The binder, a nanobody, covered a surface of the outer membrane usher protein FimD made mostly of β-strands, with a smaller share from loops. Exposed tyrosine, methionine and aliphatic side chains lay there among polar and charged ones. Every gain, loss or lack of change described here was estimated by computation, as were the structures, and none was measured.

Target sequence: MRAIITVKRGDRPVPFGSVVREVQSGVTSMAGDDGQIYLSGLPLKGNLLIQWGDGKGSQCRANYSLPEESLKQAVVMATATCS

Starting nanobody: AVQLQASGGGFVQPGGSLRLSCAASGFTDDDYVMGWFRQAPGKEREFVSAINWYVGIKYYADSVKGRFTISRDNSKNTVYLQMNSLRAEDTATYYCARARAELIPLFVRGDEDLVWGQGTQVTVSS

Folding the sequences together gives this model.
Amino acid sequence: MRAIITVKRGDRPVPFGSVVREVQSGVTSMAGDDGQIYLSGLPLKGNLLIQWGDGKGSQCRANYSLPEESLKQAVVMATATCS
Amino acid sequence: AVQLQASGGGFVQPGGSLRLSCAASGFTDDDYVMGWFRQAPGKEREFVSAINWYVGIKYYADSVKGRFTISRDNSKNTVYLQMNSLRAEDTATYYCARARAELIPLFVRGDEDLVWGQGTQVTVSS
């Protein structure tokens, strides 16, 4: 499954260039402008670890859950909150 | 086999513009990222810019953000780098590269296992 997940920390997007990993599948990506993260090979539900530095204050986690209809779409658009 | 053909380099004065092109062949079904690196004599190769092919999400090194624009033309399997406000420190050999989309973090680090095109020389001098 292919998705663009837009991720925010509070009301601000995650930093440009943040490294993204989906924990179960191991799929990786990187945040572009405005917190946009493109991922392919995602499960319908998962947890994103988003890192922009080495410390605990330079990372956050976002859960996402997509409906089964998402499997029929070429690219799914979603949002998530990172904390 | 994927073939990458870079072109568009040249000589330009400071403040000038150039447009680089990188044409790809050999695949249609893979999800990938394409982009540019550069290497000046005696320097390490550094990331410049990248674009995700399917969705068009763009990435820039801090040193070029606001001056360079990456784009793609789906009908030609080609990625472009529009370089404006060129400076002497932009002088380098520019390389086109490609990787699978999930490898974008490694791509930005300039991992040597990436698929690389031939370089094109950009020289910025008065």

## Design 1: Ile57 to His

The first swap was Ile57 to His in the binder's CDR2, where isoleucine lay against target Gln36 and Tyr38. Predicted binding was greatly reduced, and the starting design remained the running best. The variant could not be placed reliably, so its contacts were unknown. A flat, polar ring may have been a poor substitute for a branched hydrocarbon.

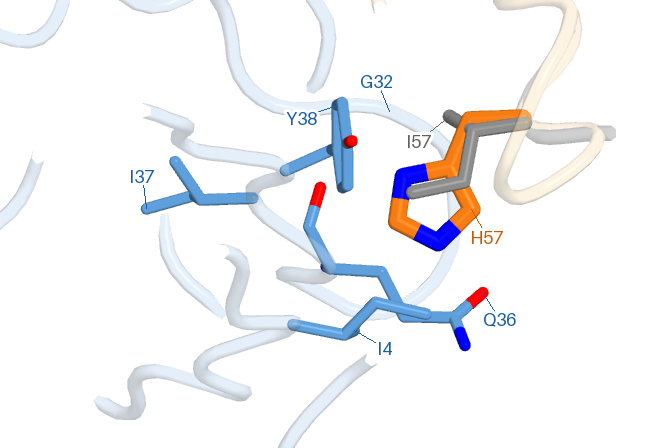
Ile57 to His, laid onto the earlier design's pose, with the old side chain gray, the new one orange and target residues, including Gln36 and Tyr38, blue. Here and below, any dashes link polar atoms that lie close in one sampled model; the discussion ignores those that don't recur across predictions.

## Design 2: Val55 to Glu

Val55 to Glu changed a CDR2 residue that touched target Ile4, Tyr38 and Val75. The swap was computed to be strongly unfavorable and was dropped. No dependable binding geometry emerged, but putting a carboxylate against these largely nonpolar side chains would probably strip its water without supplying a countercharge.

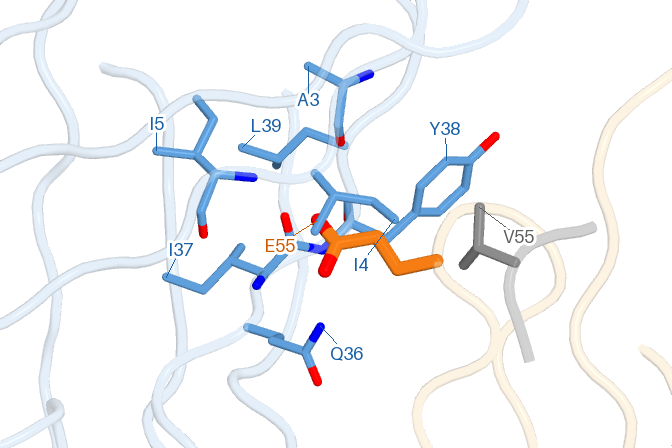
Val55 to Glu, superimposed on the earlier pose near target Ile4, Gln36 and Tyr38.

## Design 3: Tyr54 to Leu

In CDR2, Tyr54 to Leu replaced a ring that rested on target Arg2. Computed binding went up, making this the running best. Leucine kept the Arg2 contact and also reached target Tyr38, suggesting that the smaller, more flexible side chain fitted better between them.

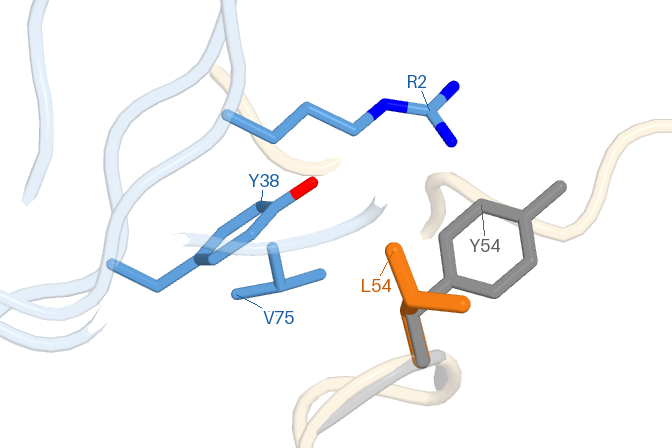
Tyr54 to Leu beside target Arg2, Tyr38 and Val75.

## Design 4: Pro105 to Val and Asp111 to Gly

Two CDR3 swaps came together, Pro105 to Val and Asp111 to Gly. The proline contacted target Val19 and Ser29, while the aspartate had no lasting partner on the target. The predicted effect was positive, and both joined Leu54 in the running best.

Valine touched the same residues as proline, and glycine stayed out of the interface. Two hydrogen bonds disappeared, from binder Asp31 to target Ser40 and from the backbone of binder Glu102 to target Thr28. A better nonpolar fit or a freer loop might have outweighed those losses, but neither swap could be credited alone.

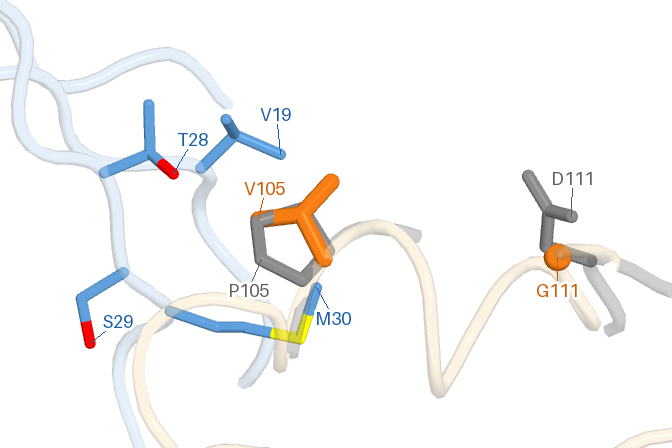
Pro105 to Val and Asp111 to Gly, with target Val19, Thr28, Ser29 and Met30.

## Design 5: Leu114 to Ala

Leu114 to Ala shortened a CDR3 side chain that made no consistent contact with the target. Predicted binding was improved, and Ala114 was carried forward in the running best. Alanine did not engage the target either, and binder Tyr59 lost its contact with target Gly32. The contacts did not explain the gain.

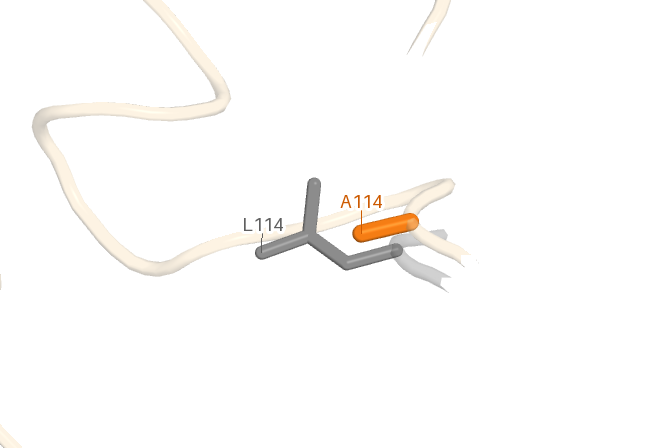
Leu114 to Ala, with no target residue near enough to be drawn.

## Design 6: Glu112 to Asp

Glu112 to Asp trimmed an acidic CDR3 residue that lacked a regular target partner. Predicted binding was essentially unchanged, so the running best kept glutamate. Aspartate also stayed off the target, where a slightly shorter side chain of the same charge probably mattered little.

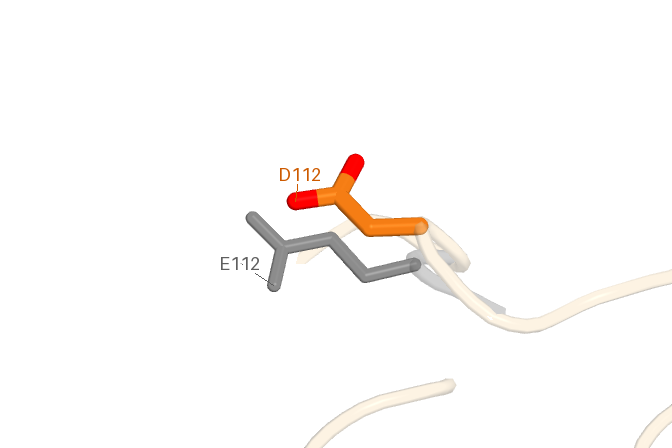
Glu112 to Asp, too far from the target for any of its residues to appear.

## Design 7: Glu102 to Asp

The swap Glu102 to Asp fell at a CDR3 position that only grazed target Thr28 and Ser40. Its predicted effect was about neutral, and it was not kept. Aspartate brushed the same pair, which suggested that neither acid contributed much at this edge of the interface.

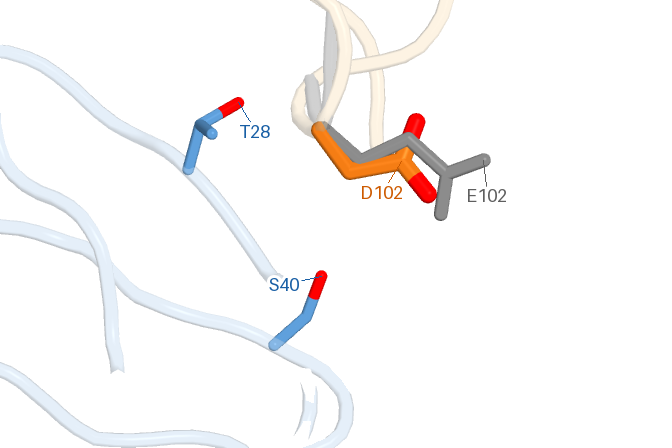
Glu102 to Asp next to target Thr28 and Ser40.

## Design 8: Asp113 to Gly

Asp113 to Gly removed a CDR3 side chain with no persistent hold on the target. Computed binding stayed about level, and the running best stood. Glycine formed no stable contact either, so the charge at this position appeared dispensable.

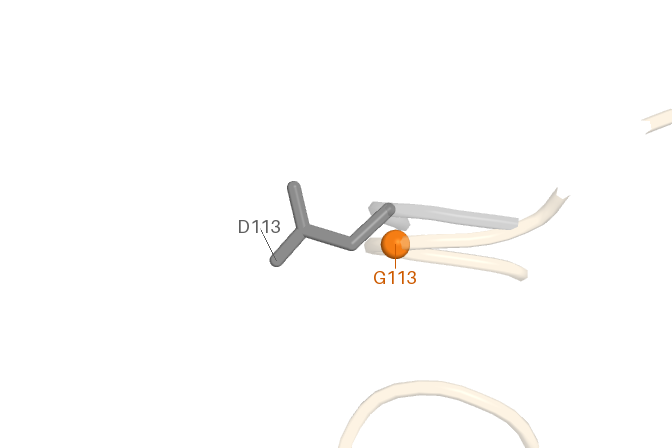
Asp113 to Gly, with no target residue within drawing range.

## Design 9: Asp31 to Leu

In CDR1, Asp31 to Leu replaced a residue that sat against target Arg2 and Tyr38, forming a salt bridge with the first and a hydrogen bond with the second. Computed binding went down, and aspartate was retained.

Leucine kept only a nonpolar contact with Arg2. Binder Tyr59 lost its hydrogen bond to the backbone of target Met30, and binder Lys65 its salt bridge with target Asp33. New contacts, from Tyr59 to target Gly32 and from binder Val105 to Met30, apparently could not make up for the missing polar interactions.

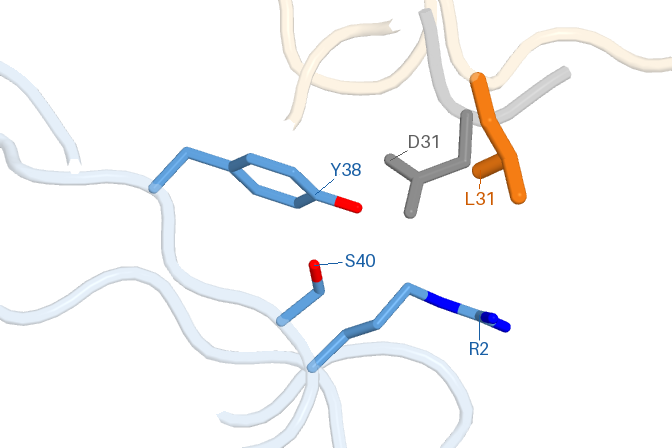
Asp31 to Leu facing target Arg2, Tyr38 and Ser40.

## Design 10: Tyr59 to Thr

Tyr59 to Thr altered a CDR2 residue that leaned on target Met30 and hydrogen-bonded to its backbone. The predicted effect was strongly negative, leaving the running best as it was. Threonine made only faint contact with target Phe16 and Met30. Although it too carries a hydroxyl, it was probably too short to reach the backbone or cover the methionine.

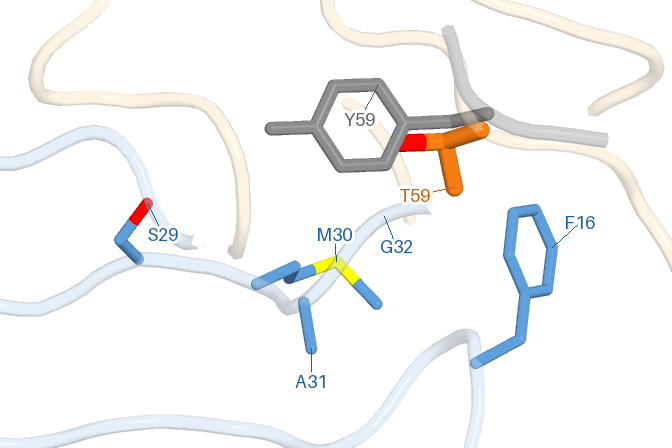
Tyr59 to Thr near target Phe16, Met30 and Gly32.

## Design 11: Val55 to Tyr

Val55 to Tyr put an aromatic ring where valine met target Ile4, Tyr38 and Val75. This was computed to be unfavorable, and valine stayed.

Tyrosine reached the same residues, but binder Asn52 and Leu54 both came away from Tyr38, and Leu54 from Val75 too. Binder Ile57 and Tyr59 gained contact with target Gly32, and a backbone hydrogen bond linked binder Lys58 to target Asp33. The extra bulk seemed to have shifted CDR2 into a poorer fit around Tyr38.

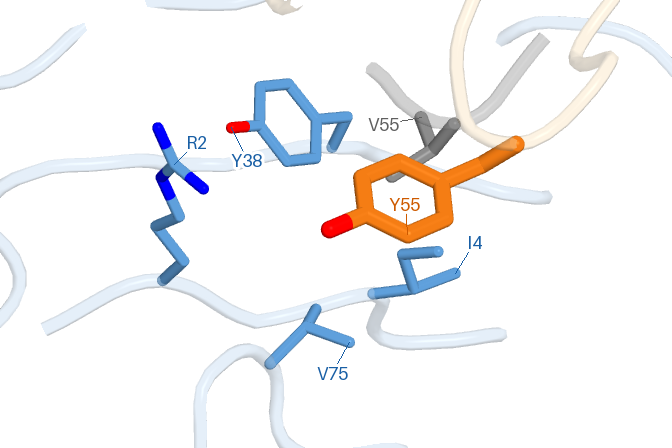
Val55 to Tyr among target Arg2, Ile4, Tyr38 and Val75.

## Design 12: Ile57 to Leu and Glu102 to Leu

This design combined Ile57 to Leu with Glu102 to Leu. The isoleucine lay on target Gln36 and Tyr38, and the glutamate skimmed target Thr28 and Ser40. Predicted binding was reduced, and neither swap was kept.

Leu57 held the old contacts and added target Gly32 and Ile37, while Leu102 remained as marginal as glutamate. Leucine's different branching may have suited position 57 less well, but the contacts gave no clear cause, and the two swaps could not be separated.

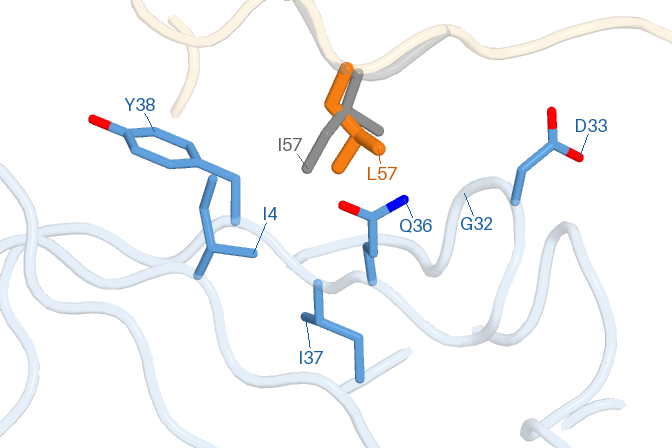
Ile57 to Leu with target Gly32, Gln36, Ile37 and Tyr38 among the residues drawn.

## Design 13: Ile104 to Gln

Ile104 to Gln introduced an amide where CDR3 covered target Ser29 and Met30. Against the running best, the predicted effect was negative, so isoleucine remained. Glutamine scarcely reached either residue, although binder Val105 picked up target Thr28. The likely cost was the loss of nonpolar contact with the methionine.

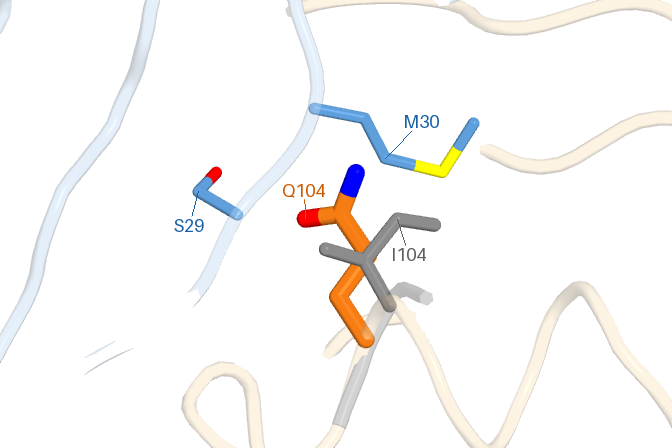
Ile104 to Gln alongside target Ser29 and Met30.

## Design 14: Asp31 to Asn and Tyr59 to His

Asp31 to Asn was paired with Tyr59 to His. The aspartate had a salt bridge to target Arg2 and a hydrogen bond to target Tyr38, while the tyrosine lay on target Met30 and bonded to its backbone. Computed binding went down sharply, and both swaps were discarded.

The modelled placement was too uncertain for contacts to be read. Asparagine lacks the charge and histidine the reach of the residues they replaced, so both polar anchors may have weakened, though the share of each swap was unknown.

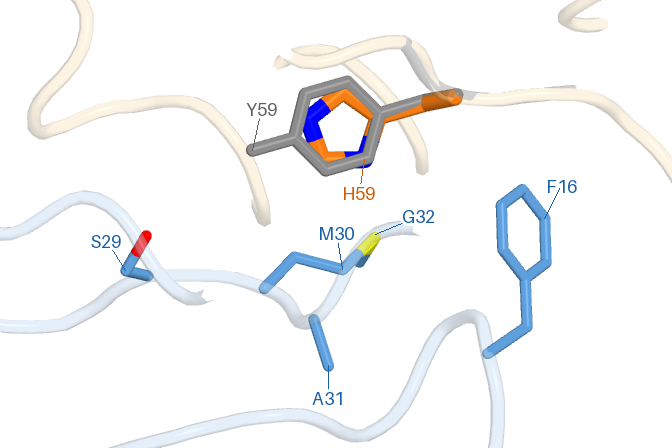
Tyr59 to His, overlaid on the earlier pose near target Phe16, Met30 and Gly32.

## Design 15: Val105 to Ala

Val105 to Ala cut back the CDR3 side chain resting on target Val19 and Ser29. The swap was computed to be unfavorable, and the running best kept valine. Alanine lost Val19 and only lightly met target Ser29 and Met30. Proline and valine had both reached Val19, so a single methyl group was probably too small to span the gap.

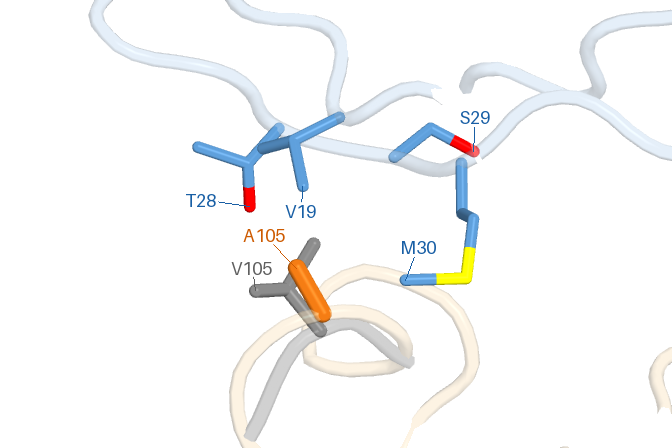
Val105 to Ala opposite target Val19, Thr28, Ser29 and Met30.

## Design 16: Ile57 to Thr

Ile57 to Thr placed a smaller, polar residue, still β-branched, where isoleucine contacted target Gln36 and Tyr38. Predicted binding was reduced by a wide margin, and the swap was left behind.

Threonine made only glancing contact with target Ile4, Gly32, Gln36 and Tyr38. Binder Leu54 parted from target Tyr38 and Val75, and binder Tyr59 lost its hydrogen bond to target Met30 while gaining contact with Gly32. A backbone hydrogen bond formed between binder Lys58 and target Asp33. Taken with the histidine result, this suggested that isoleucine's nonpolar bulk helped seat the whole of CDR2.

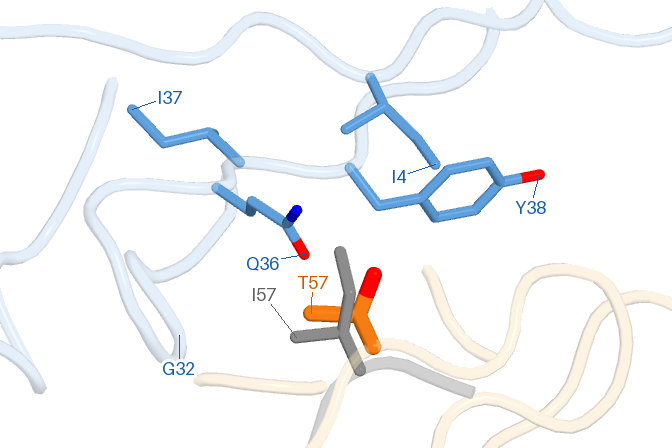
Ile57 to Thr near target Ile4, Gly32, Gln36 and Tyr38.

## Design 17: Val55 to Trp

Val55 to Trp brought the largest side chain to valine's place against target Ile4, Tyr38 and Val75. The predicted effect was large and negative, and the running best did not change.

Tryptophan kept those partners, but binder Asn52 and Leu54 lost Tyr38, and binder Asp31 no longer lay closely against target Arg2. Binder Ile57 gained target Gly32, binder Tyr59 gained target Phe16, and the backbone bond between binder Lys58 and target Asp33 appeared again. As with tyrosine, an oversized ring probably displaced its neighbours.

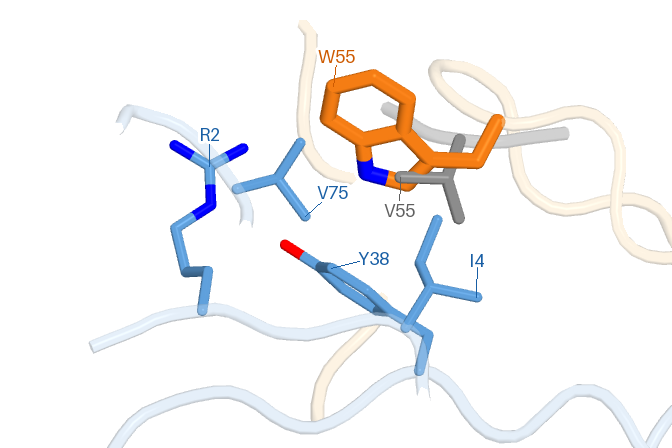
Val55 to Trp against target Arg2, Ile4, Tyr38 and Val75.

## The overall best

Design 5 was the overall best, carrying Tyr54 to Leu, Pro105 to Val, Asp111 to Gly and Leu114 to Ala. Its predicted binding was greatly improved over the start, and its interface was modelled with confidence.

Final nanobody: AVQLQASGGGFVQPGGSLRLSCAASGFTDDDYVMGWFRQAPGKEREFVSAINWLVGIKYYADSVKGRFTISRDNSKNTVYLQMNSLRAEDTATYYCARARAELIVLFVRGGEDAVWGQGTQVTVSS

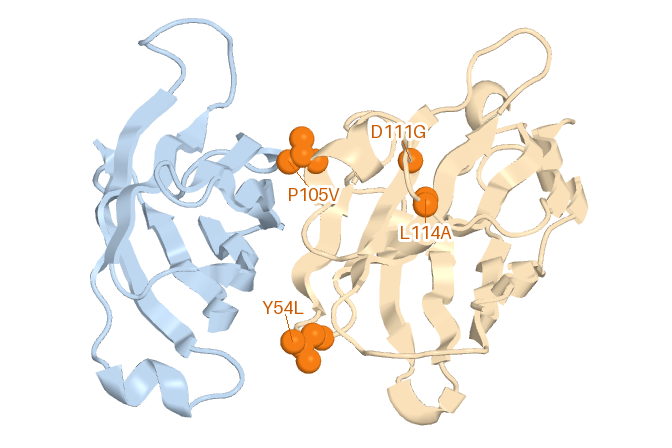
The whole final complex, with the target pale blue, the binder pale orange and the side chains that differ from the start as orange spheres.

## What this target wants from a binder

The predictions favored closely fitted aliphatic side chains around target Tyr38: leucine at binder position 54, a small valine at 55 and isoleucine at 57, with binder Asn52 and Ala101 also touching that tyrosine. Over target Val19, Ser29 and Met30, they favored nonpolar residues large enough to reach the surface, isoleucine at 104 and valine at 105.

The favored polar anchors were binder Asp31, paired with target Arg2 and Tyr38, and binder Tyr59, reaching the backbone of target Met30. Binder Val108 also lay on Met30, framework Tyr60 and Lys65 met target Phe16, and Lys65 formed a salt bridge with target Asp33, but these positions were never varied.

The computed results argued against an acid or a large ring at binder position 55, polar replacements at 57 or 104, shorter side chains at 59 or 105, and loss of the acid at 31. Added contacts were no guarantee of a gain, since every design that loosened the CDR2 contacts around target Tyr38 had lower predicted binding, whatever it picked up elsewhere. Smaller residues at binder positions 111 to 114, outside the interface, were tolerated and at 114 favored, for reasons the contacts did not reveal.